Student: How does an antibody grip a site where acidic side chains, exposed backbone and lysines sit right beside hydrophobic residues? Burying a polar group costs it its water, so the binder has to offer a partner in return. Our target is the lichenan-specific phosphotransferase enzyme IIB component from Bacillota.

Target sequence: MKILLVCSGGMSTSIVVKAVEKKAAELKEDIYVEAVSTTQFEDRVKDFDVVLIAPQVKHRKQYFDEIASKYEVPTGLIEPQAYGPFGGEKIIQQAKKLLKGV

Starting Fv: VH: QVQLVQSGAEVKKPGSSVKVSCKASGGTIRSRAVGWVRQAPGQGLEWVGSVLAALGETNYARKFQGRVTITADKSSNIAYMELTSLRFEDTAVYYCARLGPVEDSDGNLYNSYGLGVWGQGTTVTVSS VL: QSALTQPPSASGSPGQSVTISCTGTYNDVEDFNYVSWYQQHAGKVPKLMIFEVNKRPSGVPDRFSGSKSGNTASLTVSGLQAEDEADYYCSSYSRSTETYVFGGGTKLTVL

A model of the two together, with the target as the first chain:
């Protein structure tokens, strides 16, 4: 599963990516996660299975939804409570639910 | 416009195997499940199973477990259904179809379990 | 085992309304939020007419409508036309068995 995280950047992004990677390793699941900025999003989305939107950029959700829909990639907004060092499992489960149409 | 194009008709002997392909164009099967539905002559629609390539997950109807393998190649955008130990009762048209998304008349997209895009069907005939 | 029960046939005259039922064996109302209806003309590929109980895909006439009550979903075809003569299948996703299921089908005859 390839997860594209769209975010504003900074230290919290690295923490979230590492939390997802750590949980994926613990679950022994083949999960790839990459973080991009708003300006990089359109060029990257077609190569991913699911888009997760950081809470810091929630005001741009309509824009991300419109771009992702061109490539039929599902999108979801990450809850602020899951966007941190302990949110890896919640993020992975949210991605799985989006791929299953829920 | 998403289209699903299936491989051609096949005639098989009992006890053999068949592998039907389903190629998507104008859309993806990467992040959407591809389902397989069959219809025997004069009969209704029957669910065979599905694959969700992004998760490597398959789901098979109980009737077909042990005889069916459903796969997807993300790089080529092709799904496959292989049915083994063929019987006369396996004579049917086999359809691939993609589960969601579905666009309504207002242009809204919905993630749903609706089969909005169908392949043309592949006739498999099992005869001696 | 979940089977969706449909009447084997239905009929109506041009301009009338016909309703086709689809009854599940489960009491889980959530399973019936994902009911779809398919139209199949003889020798043709099935076509999605209704999804999520009552939503129409782009290009489906508004004379096709869907509803549900409890574990029964309904397809209503109003202003019946000759081209509506076809087989109609309901389907649902069963959460309890994690399977996609079809009803047995209803042959709609336009008199």
């Amino acid at each position: 599963m390839k997860i594209l995280l769209v975010c504003s950047g900074g230290m919290s992004t690295s923490i979230v990516v590492k939390a997802v990677e750590k949980k994926a390793a613990e679950l022994k699941e083949d999960i790839y996660v990459e973080a991009v900025s708003t300006t990089q999003f359109e060029d990257r989305v077609k190569d991913f299975d699911v888009v997760l939107i950081a809470p810091q950029v929630k005001h741009r959700k309509q824009y991300f939804d419109e771009i992702a829909s061109k490539y039929e990639v599902p999108t979801g907004l990450i809850e602020p409570q899951a966007y941190g060092p302990f949110g890896g499992e919640k993020i992975i489960q949210q991605a799985k639910k989006l791929l299953k149409g829920v | 416009q998403v289209q699903l194009v299936q491989s051609g008709a096949e005639v098989k002997k009992p006890g053999s195997s068949v592998k039907v392909s389903c190629k998507a164009s104008g859309g993806t099967i990467r992040s959407r499940a591809v389902g397989w539905v069959r219809q025997a002559p004069g009969q209704g629609l029957e669910w065979v199973g599905s694959v969700l390539a992004a998760l490597g997950e398959t789901n098979y109807a109980r009737k077909f477990q042990g005889r069916v393998t459903i796969t997807a190649d993300k790089s080529s955008n092709i799904a496959y259904m292989e049915l083994t130990s063929l019987r006369f009762e396996d004579t049917a048209v086999y359809y691939c179809a993609r589960l969601g998304p579905v666009e309504d008349s207002d242009g809204n997209l919905y993630n749903s379990y609706g089969l909005g895009v169908w392949g043309q069907g592949t006739t498999v005939t099992v005869s001696s | 085992q979940s089977a969706l029960t449909q009447p084997p046939s239905a009929s109506g005259s041009p301009g009338q309304s016909v309703t086709i039922s689809c009854t599940g064996t489960y009491n889980d109302v959530e399973d019936f939020n994902y009911v779809s209806w398919y139209q199949q003309h003889a020798g043709k590929v099935p076509k999605l007419m209704i999804f999520e109980v009552n939503k129409r895909p782009s290009g489906v006439p508004d004379r096709f409508s869907g509803s549900k009550s409890g574990n029964t979903a309904s397809l209503t075809v109003s202003g019946l036309q000759a081209e509506d003569e076809a087989d109609y299948y309901c389907s649902s996703y069963s959460r309890s068995t994690e399977t996609y299921v079809f009803g047995g089908g209803t042959k709609l005859t336009v008199l």

Tutor: Every structure and binding outcome here is a computer prediction, not a measurement. We number sequentially along each chain, marking heavy-chain residues HC and light-chain residues LC. At the start, CDR-H1 lies against target D49 and E72, CDR-H2 meets target M1, L99 and K100, and CDR-H3 reaches target E72 and G101. Each candidate is compared with the parent, the best design so far.

Student: HC G27, in CDR-H1, only grazes target E72. How is HC G27→H expected to bind relative to the parent?

Tutor: Likely less well, and no reliable pose emerges. Glycine may allow a loop shape or close approach that histidine cannot. We keep the parent.

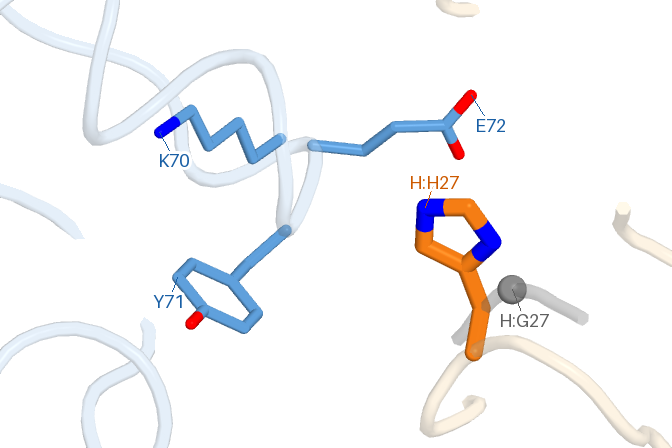
HC G27→H near target K70, Y71 and E72, with the old side chain gray, the new one orange and target residues blue. These views use one predicted model apiece and draw its polar contacts as dashes; the text follows the consensus of the predictions, so the two can differ.

Student: LC R95, in CDR-L3, has no stable contact with the target. Can LC R95→K be regarded as beneficial?

Tutor: Yes, it is predicted to help, and it joins the parent. Lysine keeps the positive charge and brushes target V102, the C-terminal residue, but so faint a contact hardly explains the gain.

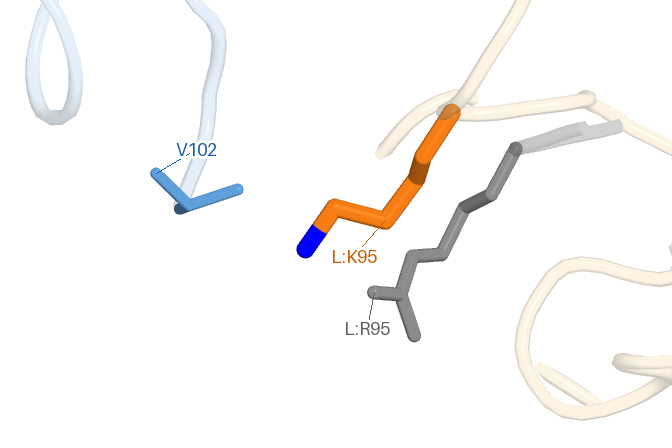
LC R95→K beside target V102.

Student: HC R32, in CDR-H1, hydrogen-bonds to the backbone of target E72. Gain, loss or no change from HC R32→G?

Tutor: A large predicted loss, with no dependable pose. Glycine has no side chain to offer that backbone, and it may also loosen the loop. The arginine stays.

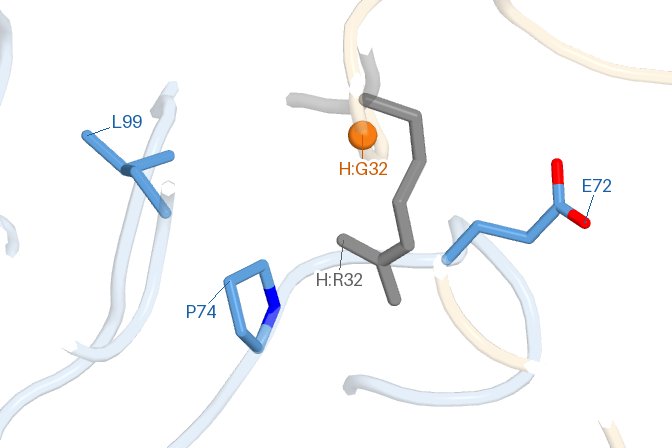
HC R32→G laid onto the parent's pose, with target E72, P74 and L99.

Student: In this parent, neighboring HC S31 hydrogen-bonds to the backbone of target D49 and rests on target P74. What affinity change is expected for HC S31→N?

Tutor: A predicted increase, so we carry it forward. Asparagine packs on target D49 and bonds to the backbones of both D49 and E72. Its longer amide side chain probably bridges these target loops better than a hydroxyl can. HC P101 also settles against target E72, while HC T28 loses its bond to that residue and HC A54 leaves target L99.

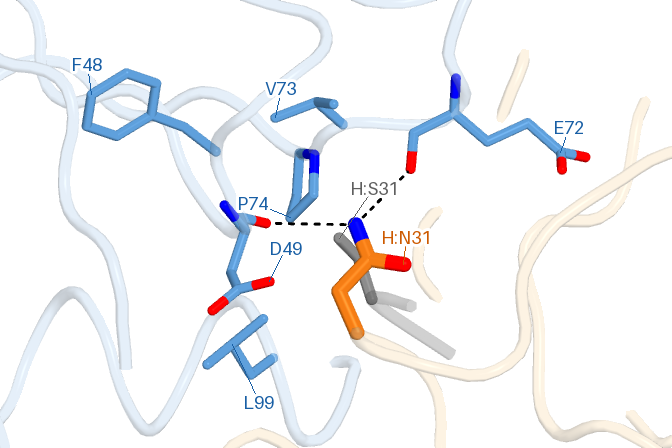
HC S31→N among target F48, D49, E72, V73, P74 and L99.

Student: With HC N31 now linking target D49 and E72, how should HC N31→G compare with the parent?

Tutor: It is likely to bind far worse, and the model finds no convincing pose. Removing the side chain presumably removes the bridge, so we keep asparagine.

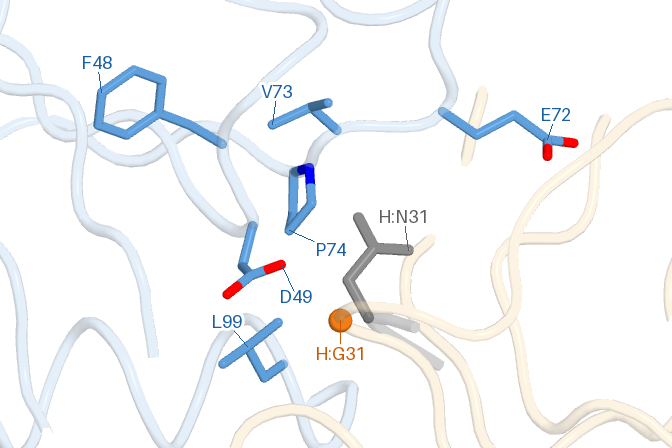
HC N31→G among target F48, D49, E72, V73, P74 and L99.

Student: Is HC N31→F + LC Y34→F beneficial? The asparagine makes those backbone bonds, and the tyrosine, in CDR-L1, lightly touches target V102.

Tutor: No, the pair is predicted to be very detrimental and is dropped. No trustworthy pose remains. Phenylalanine's ring cannot replace the amide's hydrogen bonds, but the tyrosine's hydroxyl disappears too, so this candidate cannot apportion the blame.

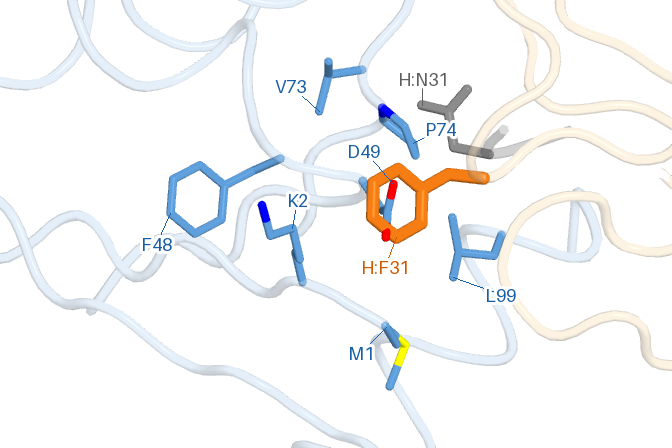
HC N31→F laid onto the parent's pose, with target M1, K2, F48, D49, V73, P74 and L99.

Student: HC R32 bonds to the backbone of target E72 and packs on target P74. HC A54, in CDR-H2, shares a backbone hydrogen bond with target M1 and packs on target D49. Gain, loss or no change from HC R32→K + HC A54→L?

Tutor: A predicted loss, so the parent stands. Lysine retains the bond to target E72 and packs there. Leucine touches target M1, D49 and L99, but the backbone bond to M1 is gone. HC R30 also loses its bonds to the backbone of target K46 and F48, and HC N31 its bond to target E72. Leucine's bulk may displace these polar contacts, although neither mutation is tested alone.

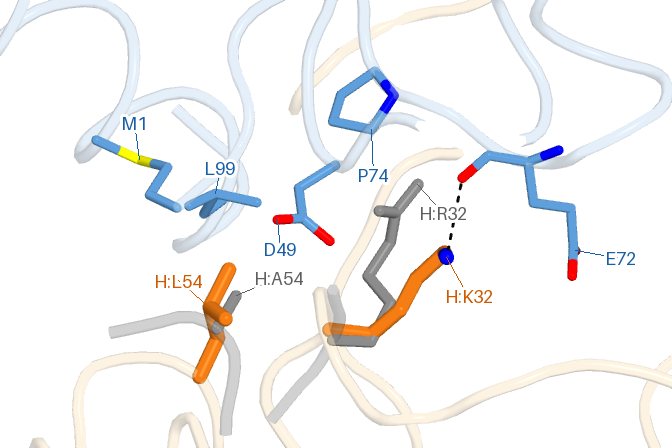
HC R32→K + HC A54→L with target M1, D49, E72, P74 and L99.

Student: What is the expected affinity change for HC N31→I, replacing the amide that bonds to target D49 and E72?

Tutor: A predicted decrease, and asparagine stays. Isoleucine packs on target D49, V73 and L99, but its side chain cannot hydrogen-bond. HC R30 also loses its bond to target K46 and its packing on target D49. Hydrophobic contact seems a poor substitute for satisfying the backbone here.

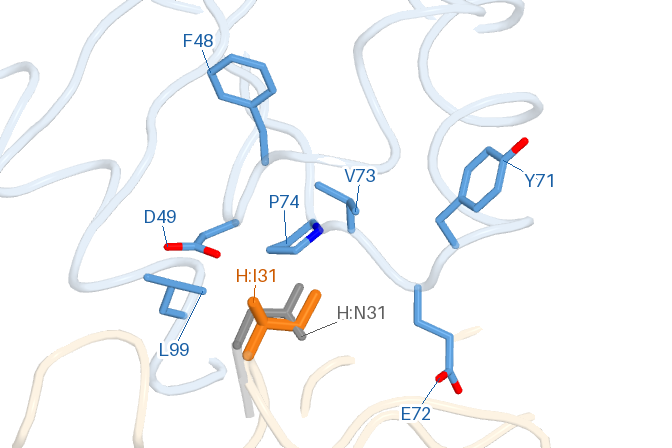
HC N31→I among target F48, D49, Y71, E72, V73, P74 and L99.

Student: In CDR-H3, HC P101 packs on target E72, and HC Y110 has no persistent contact. How is HC P101→L + HC Y110→R likely to fare?

Tutor: Likely better than the parent, which it replaces. Leucine covers target P74 as well as E72. Arginine packs on target L98 and G101 and bonds to the backbone of G101, near a helix end where free carbonyls generally welcome a positive donor. Either mutation could be responsible. Elsewhere, HC G107 gains a backbone bond to target K61, HC N111 leaves target G101, and HC E103 approaches the like-charged target D65.

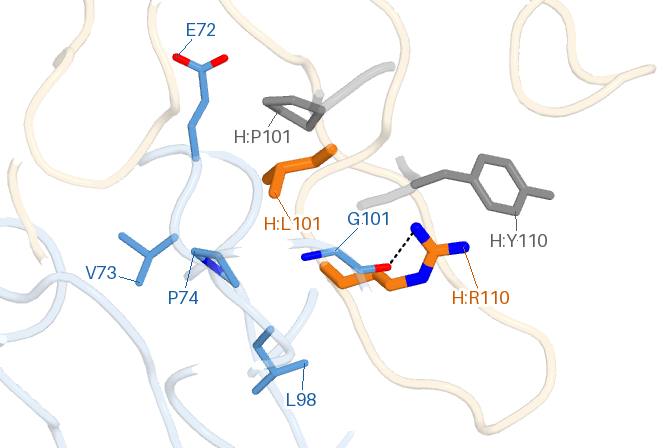
HC P101→L + HC Y110→R with target E72, V73, P74, L98 and G101.

Student: LC K95 now packs on target V102. Would LC K95→F benefit engagement?

Tutor: No, it is predicted to do great harm, leaving no credible pose. A rigid, uncharged ring may suit the target's C-terminus less than a flexible lysine does. We retain lysine.

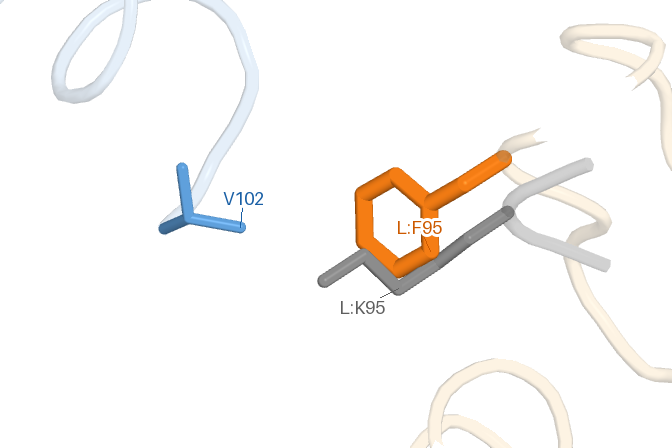
LC K95→F beside target V102.

Student: LC Y34 still only skims target V102. Gain, loss or no change from LC Y34→F alone?

Tutor: A large predicted loss, so tyrosine stays. Phenylalanine makes no lasting target contact, and the heavy chain's contacts change: HC L101 leaves target P74, HC R32 trades packing on target E72 for P74, and HC N111 returns to target G101. The hydroxyl might support the neighboring loops, though the contacts do not establish that. This mutation could also account for much of the earlier double-phenylalanine result.

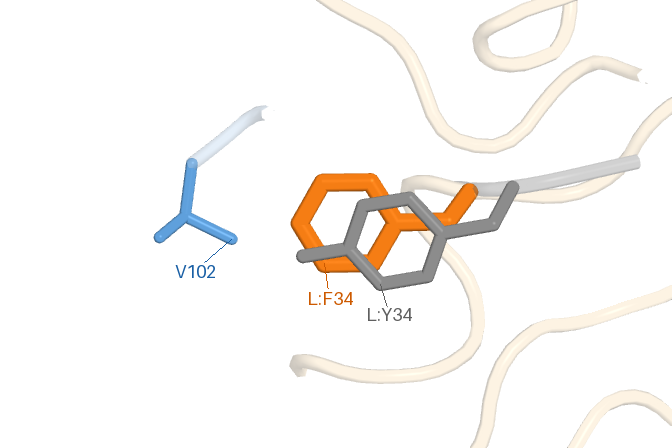
LC Y34→F beside target V102.

Student: HC R32 packs on target E72 and bonds to its backbone, while LC S94, in CDR-L3, has no regular target contact. What affinity change is expected for HC R32→K + LC S94→A?

Tutor: A predicted increase, and both mutations enter the parent. Lysine keeps the backbone bond, alanine stays off the target, and the pose shifts. HC A33 now packs on target K100, and HC L52 on target K96 and K100. HC A54 gives up its bond to target M1 and its packing on target D49, and HC L55 leaves target L99. Closer packing on the helix may explain the gain, but neither mutation can take sole credit. Lysine at HC 32 also appeared in a weaker candidate, so context seems to matter.

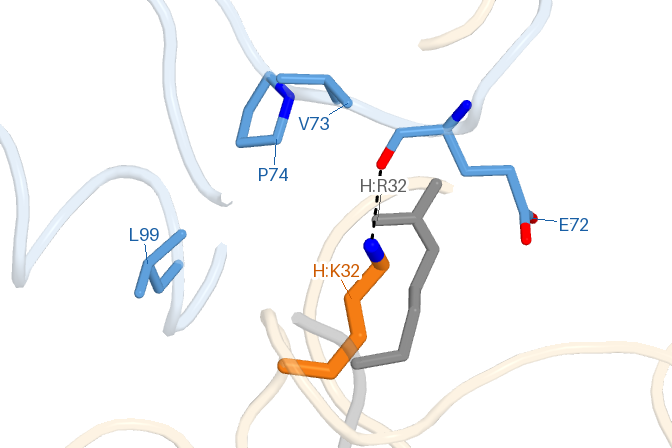
HC R32→K with target E72, V73, P74 and L99.

Student: HC L101 rests on target P74. How should HC L101→V bind relative to the parent?

Tutor: Likely far worse, so we keep leucine. Valine misses target P74 and only grazes target E72. It is hydrophobic too, but probably too short, like the original proline, to make leucine's contact.

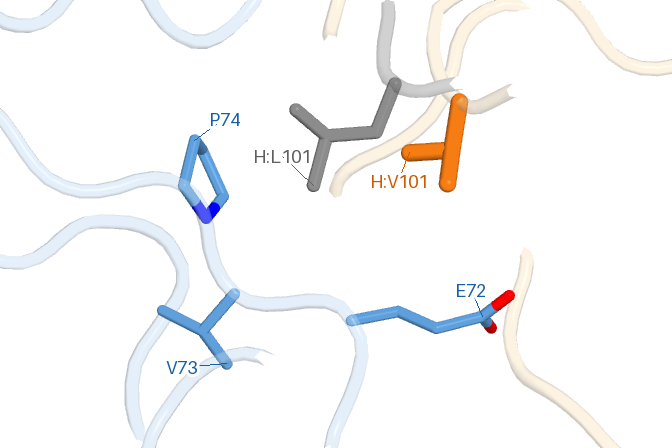
HC L101→V near target E72, V73 and P74.

Student: In this parent, HC N111 in CDR-H3 packs on target G101, and LC K95 has no consistent contact. Can HC N111→R + LC K95→R be considered beneficial?

Tutor: No, it is predicted to be strongly detrimental, and neither mutation is kept. HC R111 makes a backbone-to-backbone bond with target L98 and packs on target L99, while LC R95 finds no steady partner. The pose moves, restoring the bond from HC A54 to target M1 but pulling HC A33 and HC L52 off the helix lysines. That lost packing may outweigh the new bonds. Arginine at LC 95 fared worse than lysine earlier, so HC R111 need not be the cause.

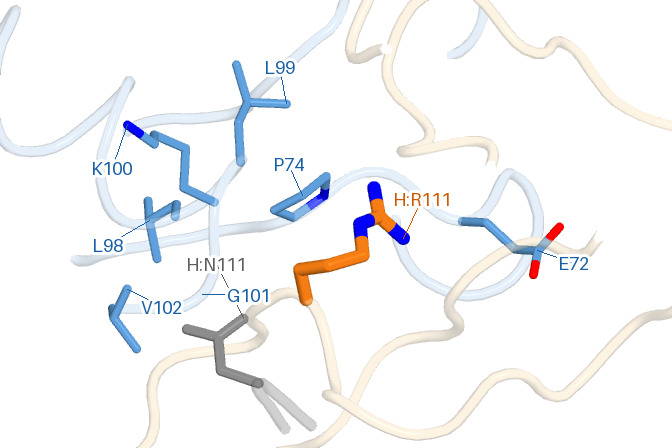
HC N111→R with target E72, P74, L98, L99, K100, G101 and V102.

Student: HC N31 still bonds to the backbones of target D49 and E72. Gain, loss or no change from HC N31→S?

Tutor: A large predicted loss, and the parent stays. Serine packs on target D49 but bonds only to E72. HC A33 loses target K100, HC L52 loses target K96, and HC A54 moves from target M1 to D49. Serine again seems too short to bridge the loops.

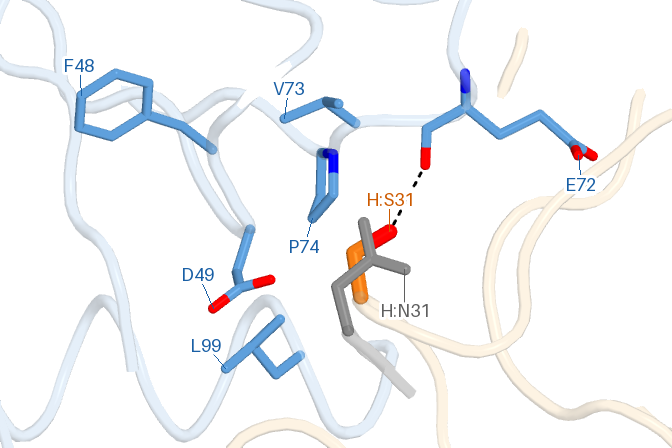
HC N31→S among target F48, D49, E72, V73, P74 and L99.

Student: Which design comes out best overall?

Tutor: The one carrying HC S31→N + HC R32→K + HC P101→L + HC Y110→R + LC S94→A + LC R95→K. It is predicted to bind far better than the start, with a confidently modelled interface.

Its sequence is: VH: QVQLVQSGAEVKKPGSSVKVSCKASGGTIRNKAVGWVRQAPGQGLEWVGSVLAALGETNYARKFQGRVTITADKSSNIAYMELTSLRFEDTAVYYCARLGLVEDSDGNLRNSYGLGVWGQGTTVTVSS VL: QSALTQPPSASGSPGQSVTISCTGTYNDVEDFNYVSWYQQHAGKVPKLMIFEVNKRPSGVPDRFSGSKSGNTASLTVSGLQAEDEADYYCSSYAKSTETYVFGGGTKLTVL

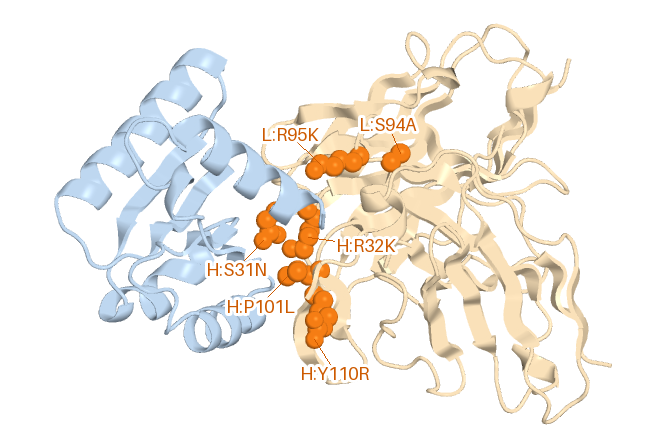
The whole final complex, with the target pale blue, the binder pale orange and side chains that differ from the start as orange spheres.

Student: So what does this target want from a binder?

Tutor: The predictions favor hydrogen-bond donors for its exposed loop backbone: asparagine at HC 31 to bridge target D49 and E72, and lysine or arginine at HC 32 to bond to E72. HC R30 and HC R98 supply salt bridges to those same acids, though neither was varied.

Around that polar core, they favor leucine's reach at HC 101 onto target P74. The best model also has HC A33 and HC L52 packing on the helix, HC E57 pairing with target K96 and K100, and HC N111, HC Y113 and LC Y93 holding the target's tail. HC R110 is carried along without a steady contact there.

They favor keeping HC G27, LC Y34 and LC K95, despite little direct contact. They disfavor glycine at HC 31 or 32, serine or a hydrophobic residue at HC 31, valine at HC 101, and phenylalanine at LC 34 or 95.